Engineer: The target is a bacterial HIT domain-containing protein: MDHVDFNCIFCAIAAKRAPAALVYESSDALAFLDIHPITQGHVLIIPKKHCRNVFDIDDASGKSAMHAARVVARAMRIGFNADGMNLFQSSERAGGQDVFHFHFHLIPRFQGDGLMARDGNDRLMRWRARGNPTPAELDAIAEKIRAQIIEDPAQSAAEDE

The starting binder is a nanobody, numbered sequentially along its chain: DVQLQASGGGSVQAGGSLRLSCVASQNLDRFNQMGWYRQVPGSQRERVALILLFWTQYAGSVEGRFTISRDNAKNSIYLQMNNLKPEDSAVYYCRAHNRVSYWGQGTQVTVSS

The two are predicted to dock like this:
């Protein structure tokens, strides 16, 4: 099966062979905290199936990743009173991709937080700072996010209804 | 059932310092986010500083001058305000949030030139 890359750290996380601060899991997607976050609550969301990026992800994997993003974003909006959210995916090095397994970045925003720079008159997505939390700190943040999740019933496996 | 009591406001000359305190009636660990806001008459309430679990955030106008902190043993958050300017004059409100926001009563800060 060419859907698993044994050298891919995100595949290892999805298979539970590498540790991660897990926030949400469905049958086909996984959400966990970035270990070098731009801000508290910087979540990565991946399909469990190895898809490189936007150019080759299948519809089912894309739908599962987007659903997970929606669930987690709502939890952070409600639980942390986030004023906004960034959701983005980068494809290939020219787009800024550095791990070649499809992943959404989900970043909670607070008005005036200064996390994005402006370049001229346009809004430029230049992230200024990254944190380096400990594994214990990441686990604590993940627990707070999990506590706010309102998970849909286990109808993910019954989506054909 | 969450009560927040803000205090520490007062009058000070420009360049001076004040420390605001906000005491919660419950353990701070139940909240996901706390912060300080300020309001002048006729304007919307604006965010001054936030404290999350391990992350703080400041409005650009106060960065480098104000510091938010917490003391879980005293169920309290603080705002240390240094190098105060007349434009910092406002009523300051503390807030604690977990699904719902709870607001303290305001404390007046007046900075004279």
């Amino acid at each position: 099966m060419d859907h698993v890359d044994f050298n891919c750290i995100f595949c290892a996380i999805a298979a539970k062979r590498a540790p991660a601060a897990l926030v949400y899991e469905s049958s086909d997607a996984l959400a966990f905290l970035d270990i070098h976050p731009i801000t508290q609550g910087h979540v990565l969301i991946i399909p469990k199936k190895h898809c490189r990026n936007v150019f080759d992800i299948d519809d089912a994997s894309g739908k599962s990743a987007m659903h997970a993003a929606r669930v987690v974003a709502r939890a952070m909006r409600i639980g942390f009173n986030a004023d906004g959210m960034n959701l983005f995916q980068s494809s290939e090095r020219a787009g800024g991709q550095d791990v070649f397994h499809f992943h959404f970045h989900l970043i909670p925003r607070f008005q005036g937080d200064g996390l994005m720079a402006r370049d001229g008159n346009d809004r430029l997505m230049r992230w200024r700072a990254r944190g380096n939390p400990t594994p214990a700190e990441l686990d604590a943040i993940a627990e707070k996010i999990r506590a706010q999740i309102i998970e849909d019933p286990a109808q993910s496996a019954a989506e054909d209804e | 059932d969450v009560q927040l009591q803000a205090s520490g406001g007062g009058s000070v000359q420009a360049g001076g310092s004040l420390r605001l305190s906000c005491v919660a009636s419950q353990n701070l660990d139940r909240f996901n986010q706390m912060g300080w806001y300020r309001q002048v008459p006729g304007s919307q309430r604006e965010r001054v500083a936030l404290i999350l679990l391990f992350w703080t955030q400041y409005a650009g106008s106060v960065e480098g001058r104000f510091t938010i902190s917490r003391d879980n043993a005293k169920n309290s958050i603080y705002l240390q305000m240094n190098n105060l300017k007349p434009e910092d004059s406002a009523v300051y409100y503390c807030r604690a949030h977990n699904r719902v926001s709870y607001w303290g009563q305001g404390t007046q800060v007046t900075v004279s030139s």

Analyst: All structures and outcomes here come from computational prediction, so real binding may differ.

Engineer: Would Asn32Phe with His97Gly hurt the binder's grip on the target?

Analyst: Yes, it is predicted to weaken binding. The binder's Asn32 in CDR1 and His97 in CDR3 hydrogen-bond to the backbone of target Gly79 and Ile78, respectively, and both rest against that helix's Phe80. The variant cannot be placed reliably, perhaps because neither new side chain can form such bonds.

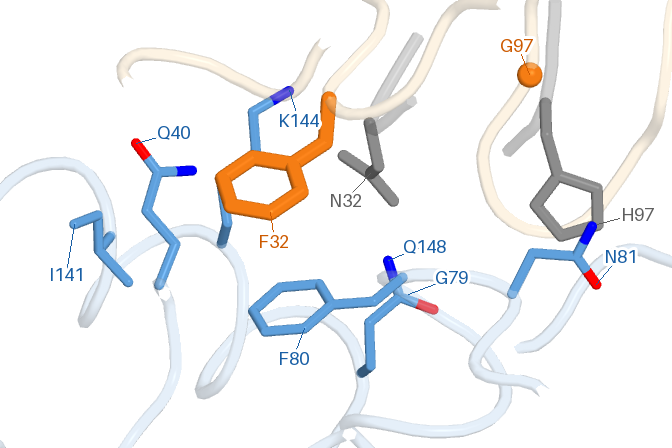
Asn32Phe and His97Gly near target Gly79, Phe80 and Asn81, with old side chains gray, new ones orange and target residues blue. These views use one predicted model apiece and draw its polar contacts as dashes; the description keeps to bonds found in a majority of the models.

Engineer: Do Leu52Tyr and Phe54Ile, in CDR2, reduce affinity?

Analyst: Yes, predicted affinity decreases. Leu52 lies against target Gln40 and Phe110, while Phe54 covers Glu137, Ala140 and Ile141 on a target helix. No dependable binding arrangement emerges. Tyrosine may crowd the first site, or isoleucine may underfill the second.

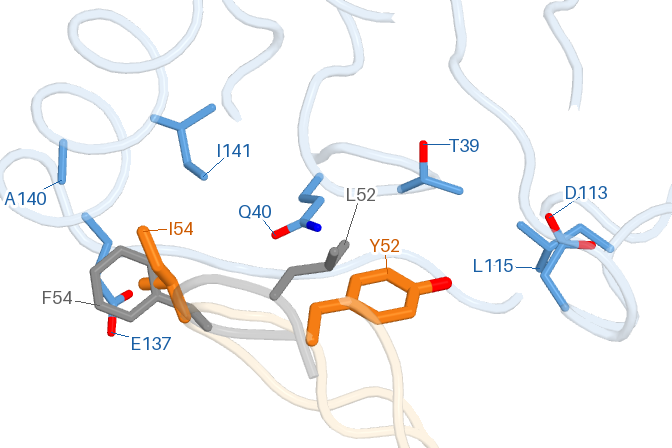
Leu52Tyr and Phe54Ile with target Gln40, Glu137, Ala140 and Ile141.

Engineer: Do Gln33Asn and Gln57Phe improve recognition of the target?

Analyst: Yes, predicted recognition improves, making this the best design so far. In CDR1, the shorter Asn33 keeps the hydrogen bond to target Phe80's backbone. In CDR2, Gln57 only grazes target Phe110 and Asp113, whereas Phe57 settles against Asp113. The ring's broader surface may help, though the mutations are not assessed separately.

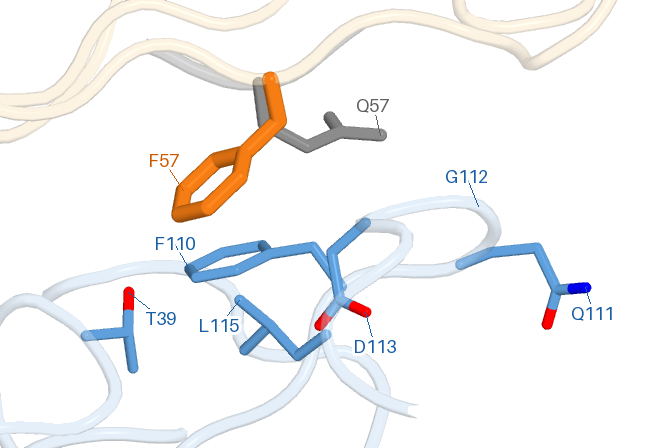
Gln57Phe beside target Phe110, Gln111, Gly112 and Asp113.

Engineer: Building on that, do Asn32Thr and Asn98Leu render the binder less effective?

Analyst: Yes, it is expected to bind far less effectively. Asn32 now hydrogen-bonds to target Lys144 as well as Gly79, and Asn98 in CDR3 bonds to target Gln148. The variant's position is uncertain, but leucine has no polar group to preserve that last bond.

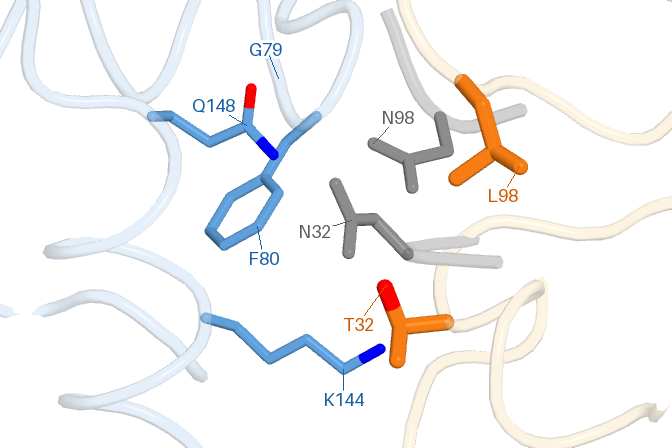
Asn32Thr and Asn98Leu, overlaid on the earlier design's pose, near target Gly79, Lys144 and Gln148.

Engineer: Is the variant with Phe31Glu and Phe57His a poorer binder than the best design so far?

Analyst: Yes, much poorer in the prediction, with no trustworthy placement. Phe31 in CDR1 bonds to target Lys144 through its backbone, which glutamate could also do, so that contact explains little. Histidine may cover target Asp113 less well than the larger, less polar Phe57.

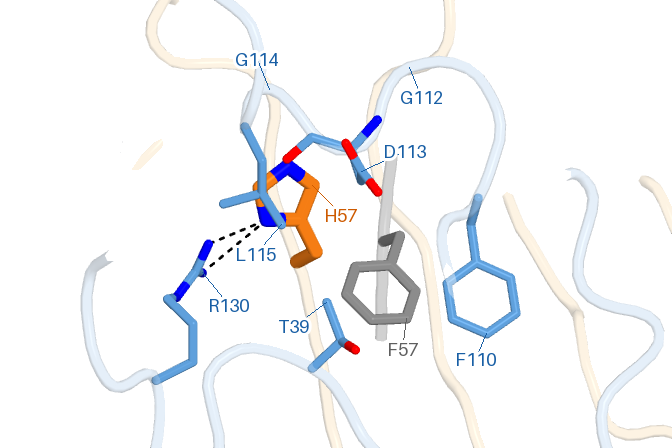
Phe57His beside target Phe110, Gly112 and Asp113.

Engineer: Would Leu53Glu with Ala59Gln loosen the binder's grip?

Analyst: Yes, modelled binding weakens sharply, and the arrangement is unresolved. Both sit in CDR2, where Ala59 has no lasting contact but Leu53 leans on target Ile141 and Lys144. Despite the lysine's positive charge, glutamate may be a poor fit for a partly buried spot beside isoleucine.

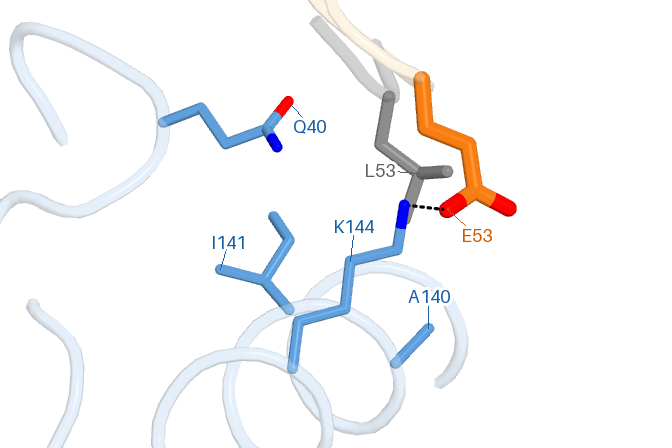
Leu53Glu with target Gln40, Ala140, Ile141 and Lys144.

Engineer: Do Leu52Ile and Leu53Ile lower affinity?

Analyst: Yes, computed affinity drops steeply, without a reliable complex. Leu52 touches target Gln40 and Phe110, and Leu53's backbone bonds to Gln40. Isoleucine is just as hydrophobic but branches nearer the backbone, which suggests that shape matters at one or both positions.

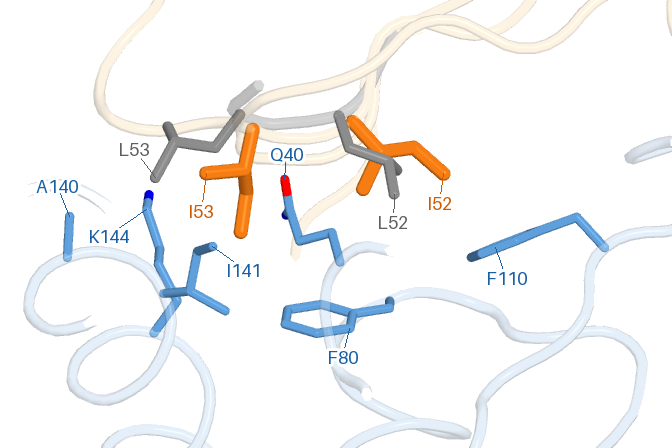
Leu52Ile and Leu53Ile, overlaid on the earlier design's pose, near target Gln40, Phe110 and Ile141.

Engineer: Do Phe31Glu and His97Ser confer better recognition?

Analyst: No, predicted recognition is far worse, and the binder has no clear position. Serine may be too short to replace His97's bond to target Ile78 and its contact with Phe80 and Asn81. Glu31 also appears in an earlier setback, so either could be responsible.

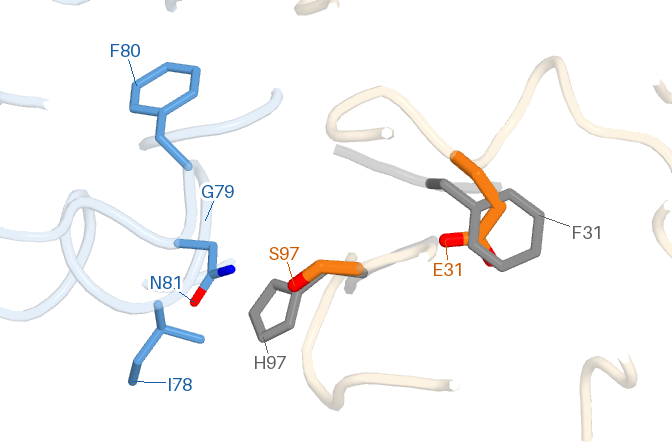
His97Ser and Phe31Glu with target Ile78, Gly79, Phe80 and Asn81.

Engineer: Do Asn32Thr and Leu50Phe make the binder less effective?

Analyst: No, it is predicted to be more effective and becomes the best design so far. Thr32 keeps the bond to target Gly79's backbone but gives up Asn32's other contacts. Phe50 in CDR2 meets target Phe110 as leucine does, possibly with a fuller aromatic fit.

Nearby, the backbone bond to target Gln40 passes from the binder's Leu53 to Leu52, which also reaches target Phe80, while framework Arg47 loses its bond to target Gln111. Since Thr32 is tolerated here, Asn98Leu becomes the likelier cause of that earlier pair's decline.

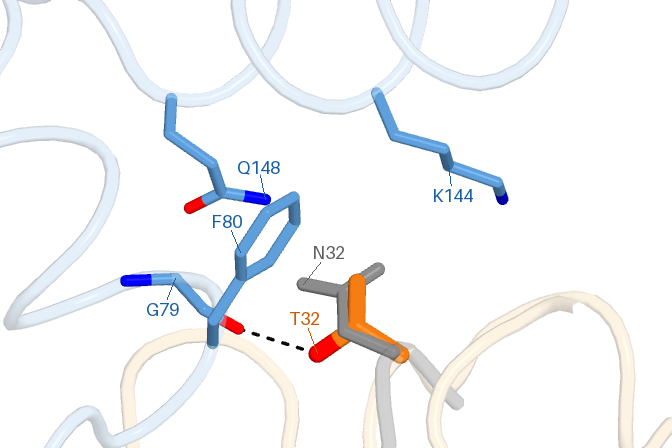
Asn32Thr with target Gly79, Phe80, Lys144 and Gln148.

Engineer: From that design, do Phe54Ile and Asn98Phe give a poorer binder?

Analyst: Yes, a far poorer one is expected, and its placement is doubtful. The pair removes the ring covering target Glu137, Ala140 and Ile141, along with the amide bonding to target Gln148. Either loss could matter.

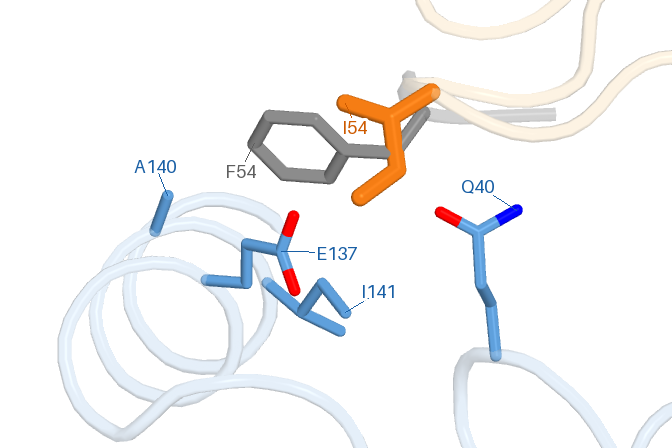
Phe54Ile facing target Gln40, Glu137, Ala140 and Ile141.

Engineer: Would His97Phe with Arg99Gly hurt the grip?

Analyst: Yes, predicted binding is much weaker. Phe97 rests on target Ile78 and Asn81 but lacks histidine's hydrogen bond. Arg99 lies along target Ile78 and Gln148 and bonds to Gln148 and Ala147's backbone, all of which glycine forfeits. The binder's Asn98 also releases Gln148, so CDR3 appears to lose its polar anchoring.

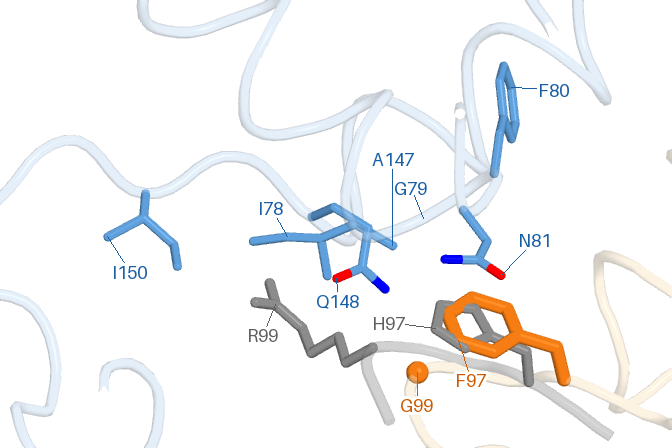
His97Phe and Arg99Gly with target Ile78, Asn81, Ala147 and Gln148.

Engineer: Do Leu53Phe and Phe57Gly reduce affinity?

Analyst: Yes, modelled affinity falls heavily, with no convincing arrangement. Leu53 nestles among target Gln40, Phe80, Ile141 and Lys144, where a ring may be too bulky. Glycine also removes the side chain covering target Gly112 and Asp113.

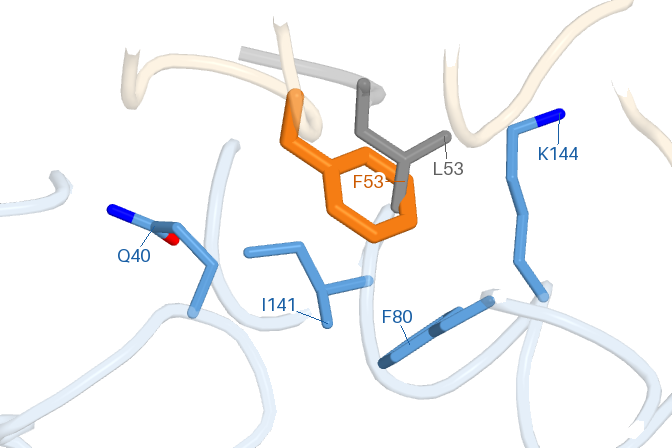
Leu53Phe among target Gln40, Phe80, Ile141 and Lys144.

Engineer: Do Leu52Ile and Arg99Val improve recognition?

Analyst: No, computed recognition worsens greatly, and the complex is uncertain. Isoleucine may disturb Leu52's fit against target Phe80 and Phe110. Valine has neither arginine's reach nor its hydrogen-bond donors for target Ala147 and Gln148.

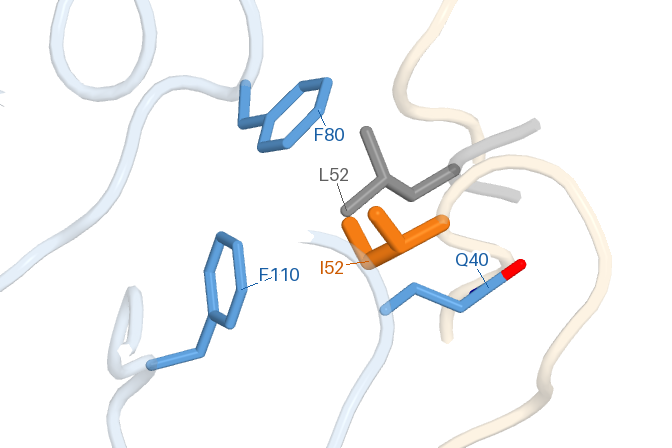
Leu52Ile with target Gln40, Phe80 and Phe110.

Engineer: Do Leu52Pro and His97Arg leave the binder less effective?

Analyst: Yes, far less effective by prediction, with no secure placement. Proline lacks a backbone NH and could distort the stretch that bonds to target Gln40. Arginine can donate hydrogen bonds but may be too long for histidine's spot by target Ile78 and Asn81.

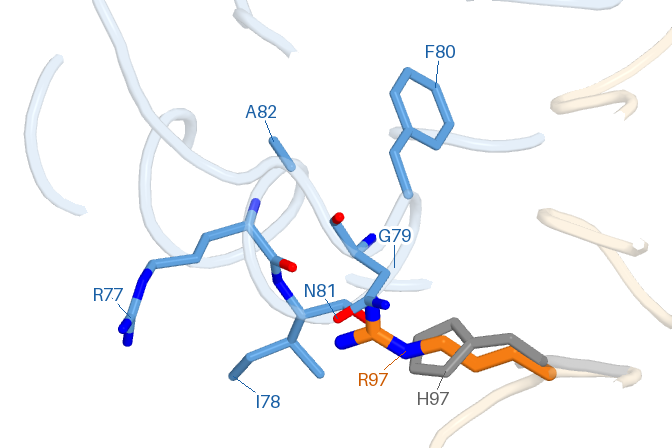
His97Arg, overlaid on the earlier design's pose, near target Ile78, Phe80 and Asn81.

Engineer: Is the variant with Asn33Gln and Ser101Gly a poorer binder?

Analyst: No, it is predicted to be better and is now the best design so far. The restored glutamine keeps the bond to target Phe80's backbone and adds one to Asn81, plausibly through its longer reach. Neither serine nor glycine at CDR3 position 101 holds the target, though nearby Arg99 gains contact with target Ile150. Either mutation may contribute.

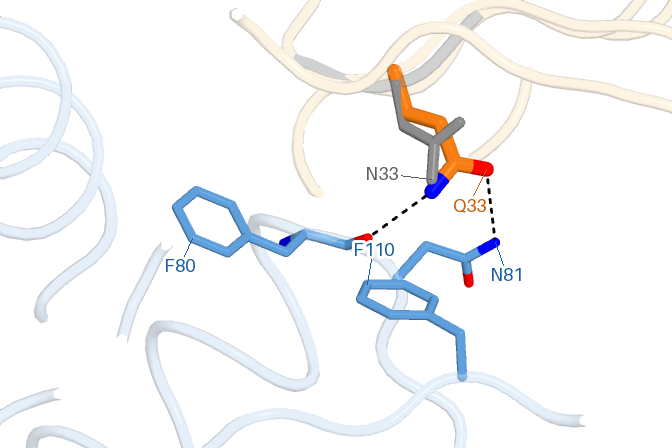
Asn33Gln with target Phe80, Asn81 and Phe110.

Engineer: Starting there, would Leu52Phe with Phe57Ala weaken the grip?

Analyst: Yes, predicted binding weakens greatly. Phe52 touches target Gln40, Phe80 and Phe110 but loses the backbone bond to Gln40. Alanine cannot reach target Gln111 and Gly112, where Phe57 now rests. A larger ring at 52 apparently does not offset those losses.

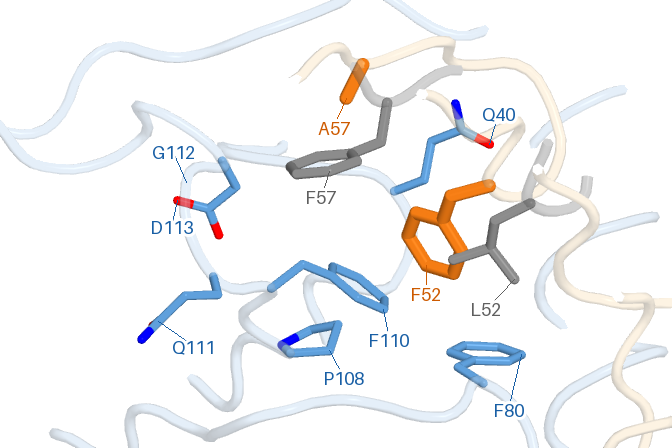
Leu52Phe and Phe57Ala with target Gln40, Phe80, Phe110, Gln111 and Gly112.

Engineer: Do Leu52Tyr and Phe57Tyr reduce affinity?

Analyst: Yes, expected affinity decreases sharply. Tyr52 keeps leucine's contacts and adds a bond to target Gln40's backbone, while Tyr57 shifts onto target Asp113 and bonds to Thr39. The binder's Trp55 leaves target Phe110 and Arg99 leaves target Ile78, but the contacts do not clearly explain so large a decline.

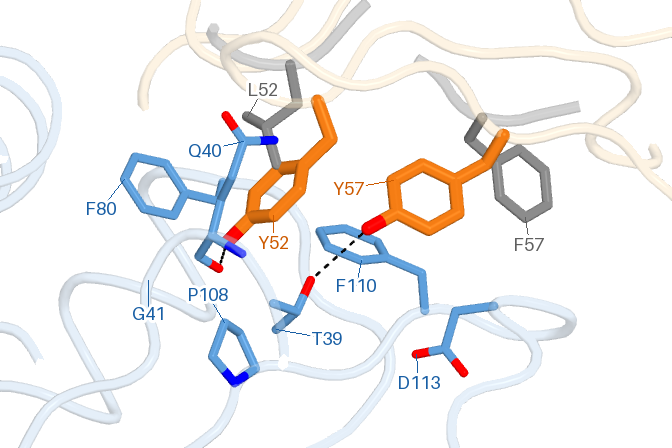
Leu52Tyr and Phe57Tyr with target Thr39, Gln40, Phe110 and Asp113.

Engineer: Which design is best overall?

Analyst: The one carrying Asn32Thr, Leu50Phe, Gln57Phe and Ser101Gly, with position 33 back to glutamine. It is predicted to bind far better than the start, with moderate confidence in its interface.

Its sequence is: DVQLQASGGGSVQAGGSLRLSCVASQNLDRFTQMGWYRQVPGSQRERVAFILLFWTFYAGSVEGRFTISRDNAKNSIYLQMNNLKPEDSAVYYCRAHNRVGYWGQGTQVTVSS

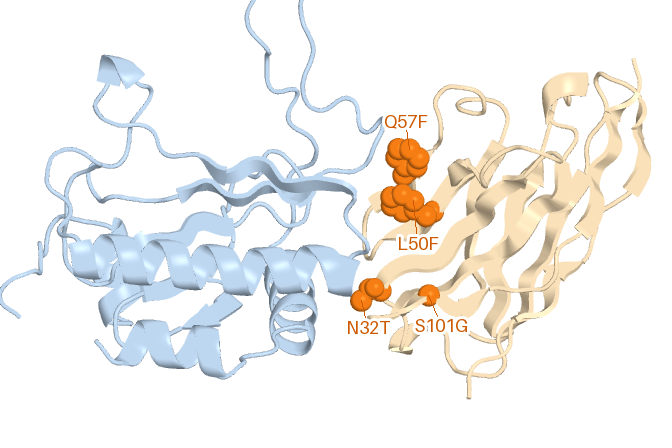
The final complex, with the target pale blue, the binder pale orange and side chains that differ from the start as orange spheres.

Engineer: What does this target want from a binder?

Analyst: The predictions favor hydrophobic packing from CDR2: Phe50 and Leu52 against target Phe110, Leu53 and Phe54 against the Ile141 helix, and Phe57 on the Gln111–Gly112 loop, with Trp55 alongside. They also favor hydrogen-bonding side chains, with Thr32, Gln33 and His97 addressing the target backbone from Ile78 to Phe80, and Asn98 and Arg99 holding target Gln148. Framework Arg47 keeps its salt bridge to target Asp83 in the final design.

They disfavor reshaping the leucines at 52 and 53, replacing the phenylalanines at 54 and 57, putting glutamate at 31, or altering the polar residues at 97 to 99. Because every round pairs mutations, these preferences remain inferences for any single position.